# Mutating a minibinder against a response regulatory domain-containing protein

Target, a response regulatory domain-containing protein: MTFPTATKSAAALESIMYVEDDLDIQSIATMALESIGGFSVTLCSSGREALQAIENGIQPDLILLDVMMPNMDGPTTLAALRKLPQTATTPTIFMTAKAQPHEIAHFKVLGALDVIAKPFDPMLLAQQIRQVWEQKP

Starting binder: DALKAIEKKVESYIKFLRERFKDKPDAIKFIEKINKLFISIKNSGKSDETKITLFNSVLALLLGAQIKYDQ

Folding the sequences together gives this model.
């Protein structure tokens, strides 16, 4: 009995890091997540900004990550985030226009928990994220 | 045309919500954030198809605001 018995507490989903380069989509999703969903949102305009935010001590409960971004796409960003201890296991959802079943399966192999299709419904986005969170293994 | 039609829909809905929530400062603050976004999209160089997609999202935000602040 040298290890404390950890009771897995119900983790609350409160903070989301959202990585998106399009300023209009950023605004739509952030308003939906904060005002409708009640989440605390850390907004990053690029994969590089996301990495810098983690290095600066931001600890999101979940990462919402656009796939198609200039210079550093979502999959490349996720791979880099997974090399940081702070985000090595952080639940991550990709957002993509490429949401056919084989594409979704591929993104899950890359380490995403799930995929949300673009364009998304701002009224449903928070609910979709909560459903994915509640069904995570 | 389709772009002008959805623009007028957004404009009309914002006008309606401003009147409906004129005594709710938090609602008005959120509606004005949505209006700033609408104007930014309207004045952008994005294609008509992209603007229509984004304006449908703006309508969904406005509906979400209405549902939230009608409580």
């Amino acid at each position: 009995m040298t290890f404390p018995t950890a009771t897995k507490s119900a983790a609350a989903l409160e903070s989301i890091m959202y990585v998106e380069d399009d300023l209009d989509i950023q605004s739509i999703a952030t308003m939906a997540l904060e005002s409708i969903g009640g989440f605390s949102v850390t907004l990053c305009s690029s994969g590089r900004e996301a990495l810098q935010a983690i290095e600066n001590g931001i600890q999101p409960d979940l990462i919402l990550l656009d796939v198609m971004m200039p210079n550093m796409d979502g999959p490349t960003t996720l791979a880099a985030l997974r090399k940081l201890p702070q985000t090595a296991t952080t639940p991550t959802i990709f957002m993509t226009a490429k949401a056919q079943p084989h594409e979704i399966a591929h993104f899950k192999v890359l380490g995403a928990l799930d995929v949300i299709a673009k364009p998304f419904d701002p009224m449903l986005l928070a609910q979709q994220i909560r459903q994915v969170w509640e069904q995570k293994p | 045309d389709a772009l002008k039609a959805i623009e007028k829909k957004v404009e009309s809905y914002i006008k309606f919500l401003r009147e409906r929530f004129k005594d709710k400062p938090d609602a008005i603050k959120f509606i004005e954030k949505i209006n700033k976004l609408f104007i930014s999209i309207k004045n952008s160089g994005k294609s008509d198809e992209t603007k229509i997609t984004l304006f449908n999202s703006v309508l969904a935000l406005l509906l979400g605001a209405q549902i939230k602040y009608d409580q």

All structures and outcomes here came from computational prediction, not from experiment.

## T53→I

Binder T53, in helix 3, only grazed target P119. With isoleucine there, predicted binding was essentially unchanged, and the starting design remained the reference. I53 rested against the proline, but binder L54 lost target D24, perhaps offsetting the gain.

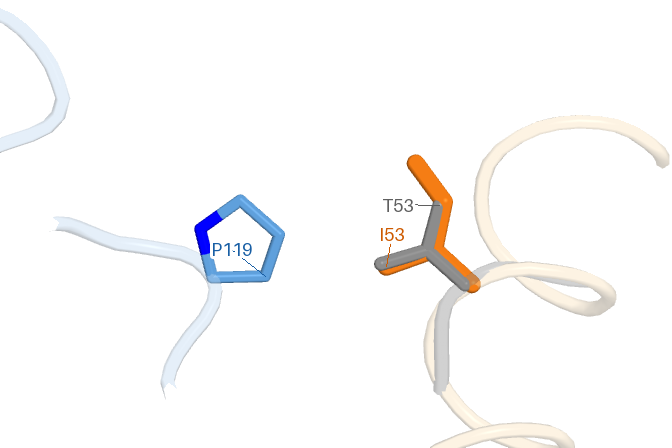
T53→I beside target P119, with the old side chain gray, the new one orange and target residues blue. The close-ups each come from a single predicted structure, whose polar contacts are dashed; the description keeps to bonds found in a majority of the models.

## K4→E/F30→L/L54→E/S57→G

Binder K4, in helix 1, had no lasting contact, while F30 in helix 2 lay against target M31 and S35. In helix 3, L54 met target D24, and S57 met target I28 and P122. The variant was predicted to weaken binding greatly and had no reliable pose. A glutamate near target D24 may have been repelled, though no mutation was isolated.

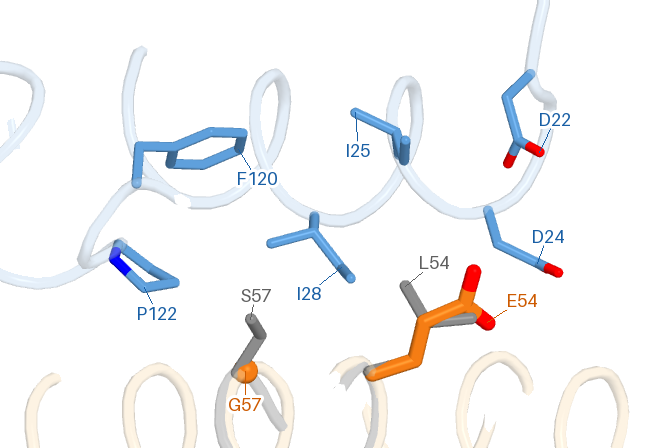
L54→E/S57→G overlaid on the reference pose, near target D22, D24, I28 and P122.

## K46→H

From a binder loop, K46 formed salt bridges with target D22 and D24. Histidine was predicted to weaken binding. It hydrogen-bonded to D24 but kept neither bridge, probably because it is shorter and mostly uncharged.

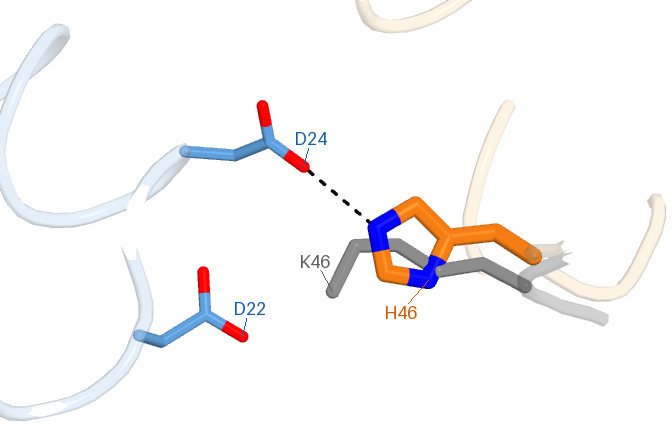
K46→H with target D22 and D24.

## K33→L/L54→V/A60→L/L61→S

Binder K33, in helix 2, brushed target M31. Along helix 3, L54 touched target D24, A60 touched target P122, and L61 nestled among target I28, M31, A32 and P122. Predicted binding weakened sharply, and the binder could not be placed confidently. Serine in that hydrophobic patch and crowding at position 60 were both plausible causes.

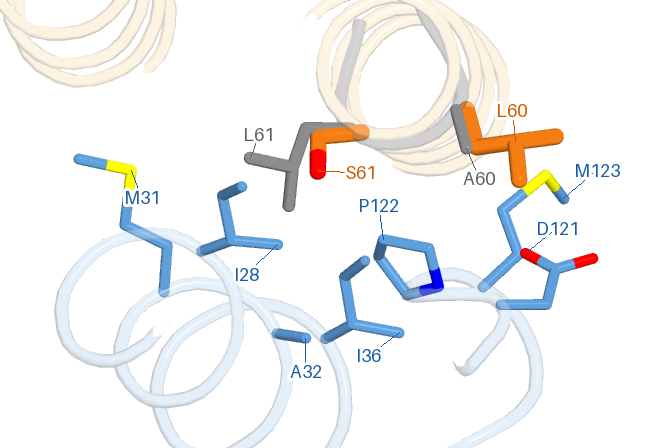
A60→L/L61→S overlaid on the reference pose, near target I28, M31, A32 and P122.

## F30→N/K46→D/L54→N/I67→M

Binder F30 contacted target M31 and S35, K46 paired with target D22 and D24, and L54 also met that D24. Binder I67, in helix 3, skimmed target M123. These mutations were predicted to weaken binding severely, leaving no dependable pose. Among the possible causes, the new aspartate would have faced two like charges.

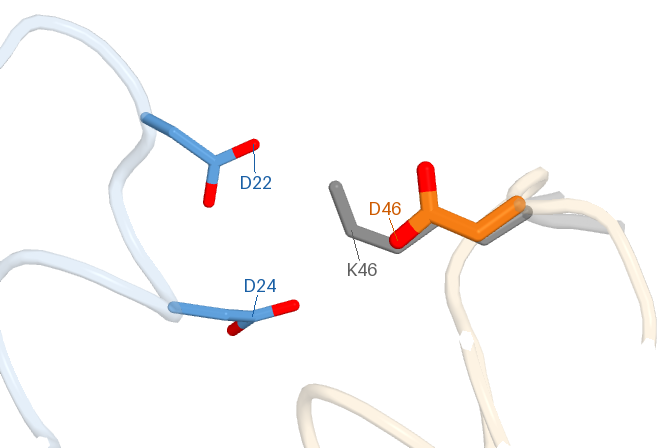
K46→D with target D22 and D24.

## I41→M/L61→F/L63→G/I67→L

Binder I41, in helix 2, leaned on target D24, and L61 occupied the hydrophobic patch. In helix 3, L63 and, faintly, I67 touched target M123. The combination was predicted to weaken binding greatly.

M41 added target I28, and F61 added target I36 and M123, but binder positions 63 and 67 disengaged and K68 lost its hydrogen bond to the target S35 backbone. The ring may have fitted poorly, or glycine may have destabilized the helix.

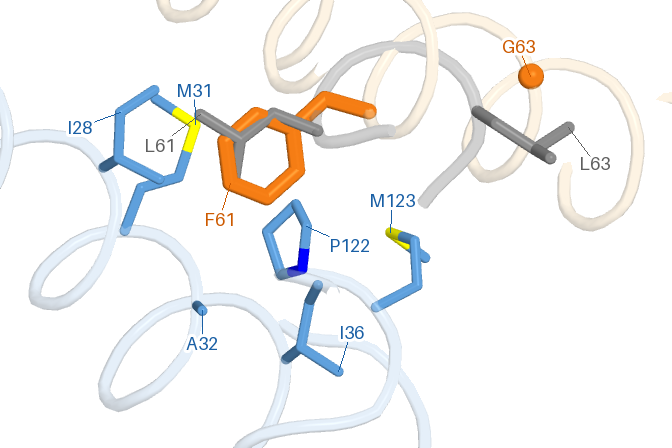
L61→F/L63→G with target I28, M31, A32, I36, P122 and M123.

## L61→I

Binder L61, lying among target I28, M31, A32 and P122, became its isomer. The mutation was predicted to weaken binding. I61 kept only target M31 and P122, while binder L54 and L63 lost their contacts. Branching nearer the backbone probably filled the patch less well.

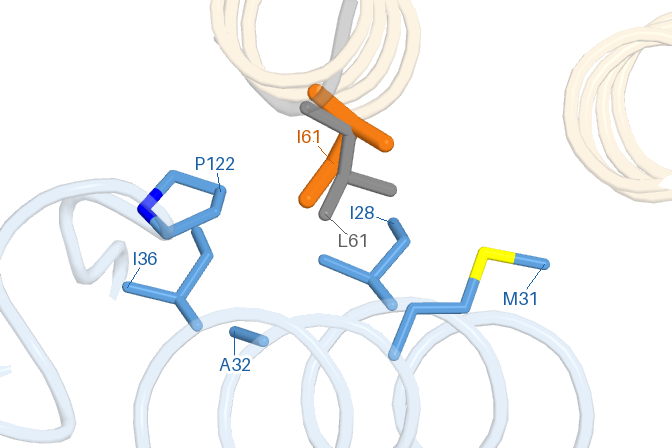
L61→I with target I28, M31, A32, I36 and P122.

## S40→I

Binder S40, in helix 2, made marginal contact with target D24. Isoleucine weakened predicted binding. The contact stayed marginal and offered no explanation, although a greasy side chain is a poor neighbour for a carboxylate.

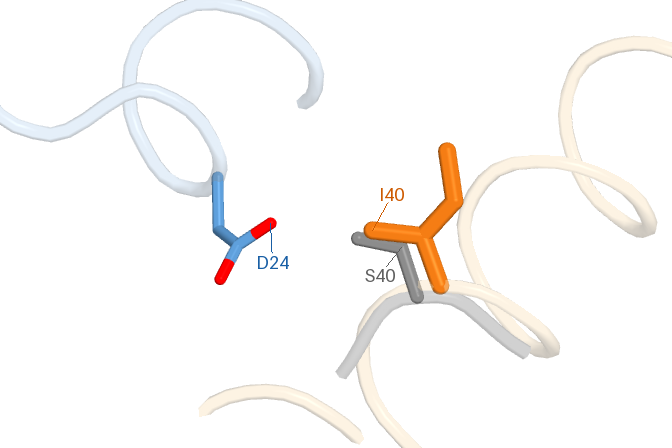
S40→I beside target D24.

## K33→R/K46→I/L63→I/K68→H

On the binder, K33 grazed target M31, K46 bridged target D22 and D24, L63 met target M123, and K68 in helix 3 hydrogen-bonded to the target S35 backbone. Binding was predicted to weaken drastically, and no convincing pose emerged. Losing the charge at position 46 likely contributed, as K46→H suggested.

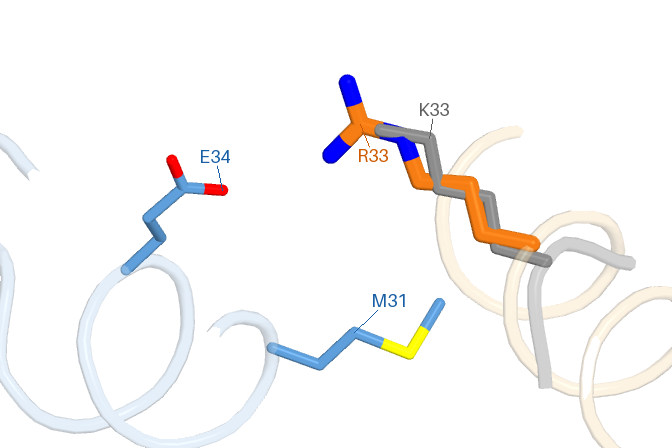
K33→R near target M31 and E34.

## S57→F

Binder S57 sat against target I28 and P122. Phenylalanine was predicted to weaken binding greatly. The ring additionally reached target I25, P119 and F120, but binder I41 lost target D24 and binder K46 lost its bridge to target D22. The bulk seemed to pry the binder away from the aspartates.

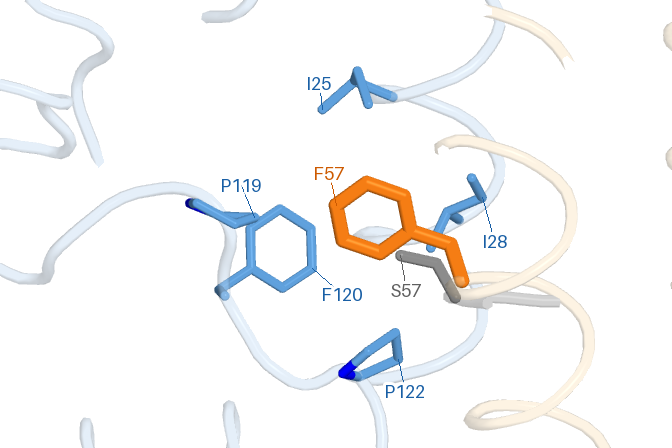
S57→F with target I25, I28, P119, F120 and P122.

## L61→Y

Tyrosine replaced the binder leucine that contacted target I28, M31, A32 and P122. Predicted binding became far weaker, with no trustworthy pose. This nonpolar patch probably could not accommodate a large ring carrying a hydroxyl.

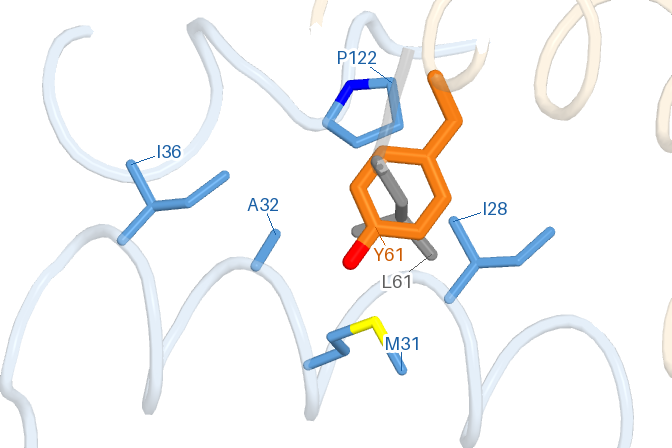
L61→Y with target I28, M31, A32, I36 and P122.

## S40→Y/I41→H/S57→L/K68→Y

Binder I41 and, lightly, S40 touched target D24, while S57 met target I28 and P122 and K68 bonded to the target S35 backbone. The variant was predicted to weaken binding severely and could not be positioned reliably. The earlier single mutations made bulk at positions 40 and 57 a reasonable suspect.

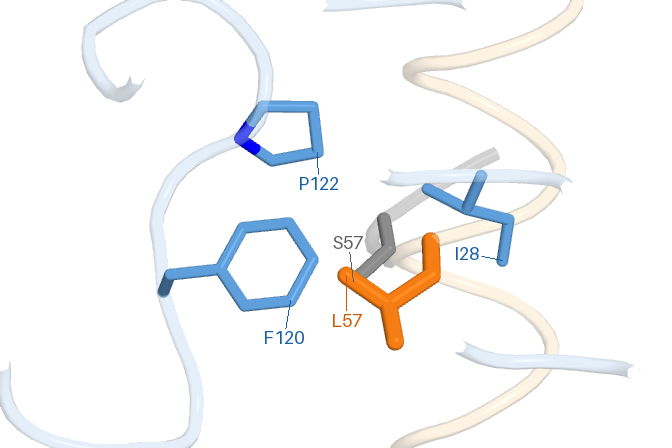
S57→L near target I28, F120 and P122.

## F30→K/L37→A/L59→V/K68→M

In binder helix 2, F30 covered target M31 and S35, and L37 spanned target D24, S27, I28 and M31. In helix 3, L59 had no stable contact and K68 bonded to target S35. Predicted binding stayed about level, so the reference was kept.

A37 and M68 only skimmed the target, and binder L54 and L63 lost contacts. New hydrogen bonds, from K30 to target S35 and from binder S40 to target D24, may have compensated.

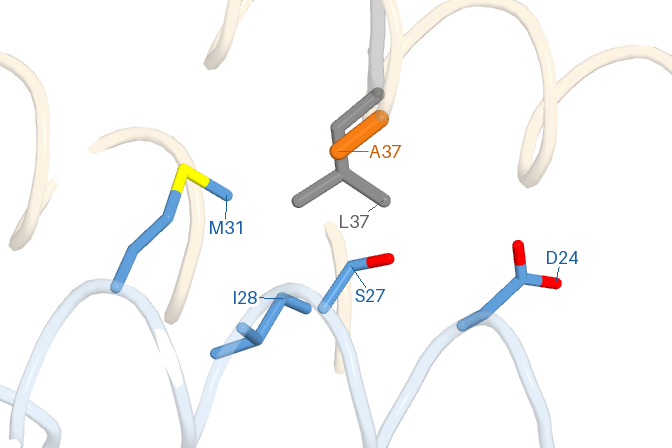
L37→A with target D24, S27, I28 and M31.

## K33→W

Binder K33 lay just within reach of target M31. Tryptophan was predicted to weaken binding greatly and gave no credible pose. So light an original contact did not explain this, though the indole may have lacked room or the charge may have mattered.

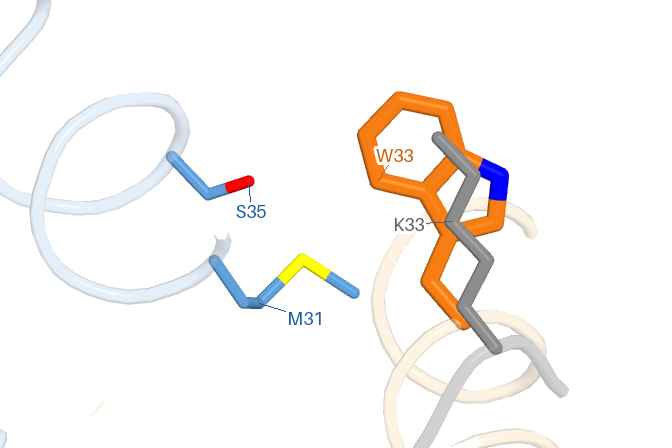
K33→W near target M31 and S35.

## I34→L

Binder I34, in helix 2, scarcely reached target M31. Leucine was predicted to strengthen binding, and this variant became the reference. L34 settled against the methionine, probably because its branch lies farther from the backbone.

Elsewhere on the binder, S40 gained a hydrogen bond to target D24 and L37 released target M31. Binder L54 shifted from target D24 to I28, a better chemical match, and binder A60 from target P122 to M123.

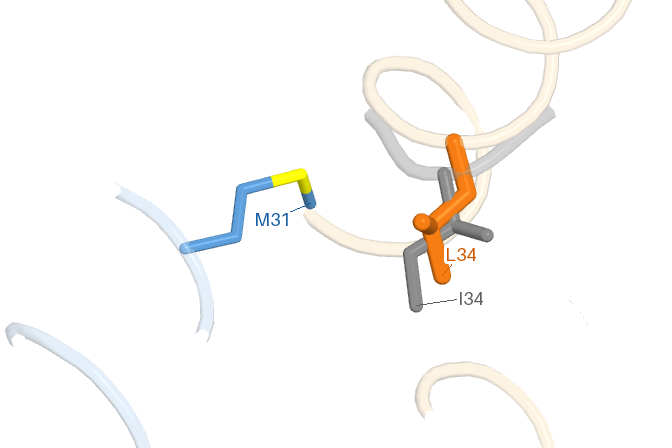
I34→L beside target M31.

## F30→M/K46→I/T53→Y/L61→R

In the new reference, binder F30 met target M31 and S35, K46 bridged target D22 and D24, T53 rested on target P119, and L61 contacted target I28, A32 and P122. The mutations were predicted to weaken binding sharply, leaving the pose uncertain. Burying arginine and removing the salt bridges were both likely costs.

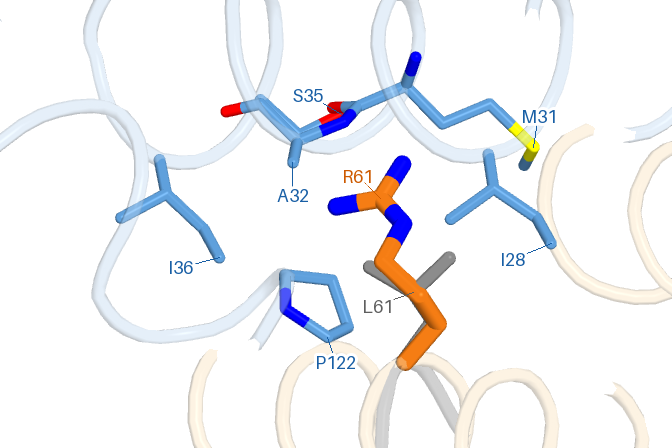
L61→R overlaid on the reference pose, near target I28, M31, A32 and P122.

## K4→E/T50→E/A60→S/K68→M

Binder K4 and T50, the latter in helix 3, made no persistent contact, while A60 touched target M123 and K68 now only brushed target S35. The set was predicted to strengthen binding, and all four mutations joined I34→L in the reference.

S60 hydrogen-bonded to target D121 and lay against target P122. Neither glutamate engaged the target, and M68 remained peripheral. The new bond was the most visible explanation, but A60→S was never tested alone.

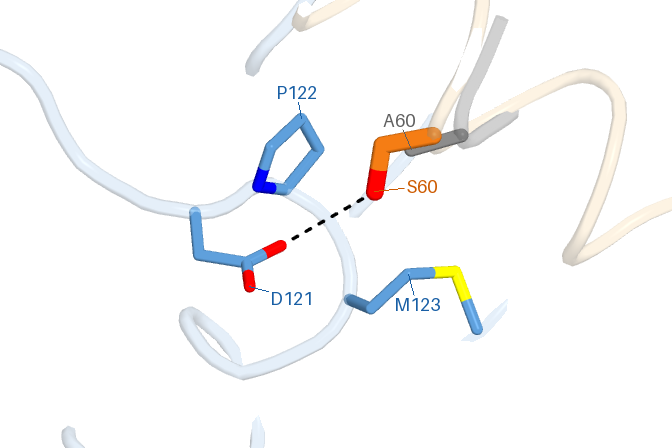
A60→S with target D121, P122 and M123.

## L37→H/S57→L/S60→Y/G64→L

Binder L37 contacted target D24, S27 and I28. In helix 3, S57 met target I28 and P122, S60 engaged target D121 and P122, and G64 grazed target M123. Predicted binding weakened greatly, and no pose was well supported. Enlarging three small residues on one helical face probably blocked close approach.

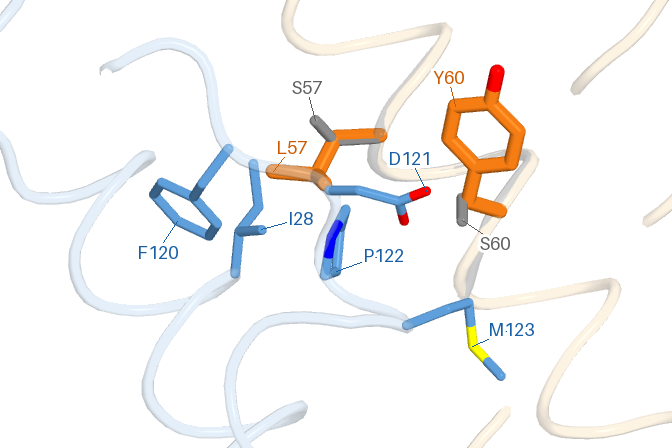
S57→L/S60→Y overlaid on the reference pose, near target I28, F120, D121, P122 and M123.

## The best design: K4→E/I34→L/T50→E/A60→S/K68→M

The best design had a confidently modelled interface and was predicted to bind far more strongly than the start.

Its sequence: DALEAIEKKVESYIKFLRERFKDKPDAIKFIEKLNKLFISIKNSGKSDEEKITLFNSVLSLLLGAQIMYDQ

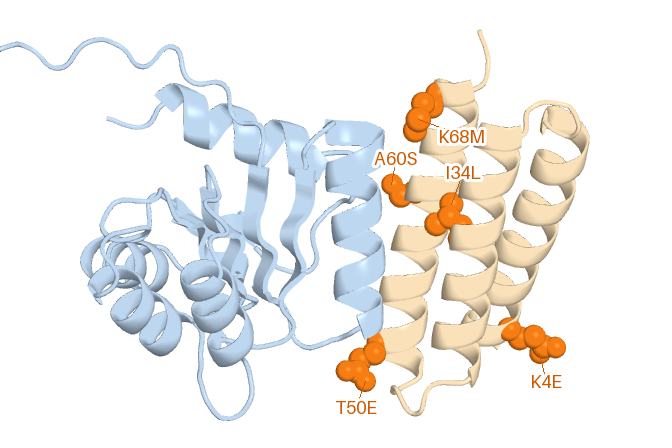
The final complex, with the target pale blue, the binder pale orange and side chains that differ from the start as orange spheres.

## What this target wanted

The predictions favored leucines against the target's hydrophobic helix face: binder L34 on target M31, and binder L61 among target I28, A32 and the nearby loop's P122. Isoleucine did worse at both positions. Binder F30, L37, I41, T53 and L54 supplied surrounding contacts, although F30 and L37 were replaceable in one combination and position 53 tolerated isoleucine.

At the acidic edges, they favored binder K46 for target D22 and D24, with small hydrogen-bond donors alongside: binder S40 for target D24 and, less certainly, binder S60 for target D121.

They disfavored removing the positive charge at binder position 46, tryptophan at 33, and aromatic, polar or charged residues at 61. Bulk at 40, 57 and probably 60 also fared poorly, even where a larger side chain touched more of the target.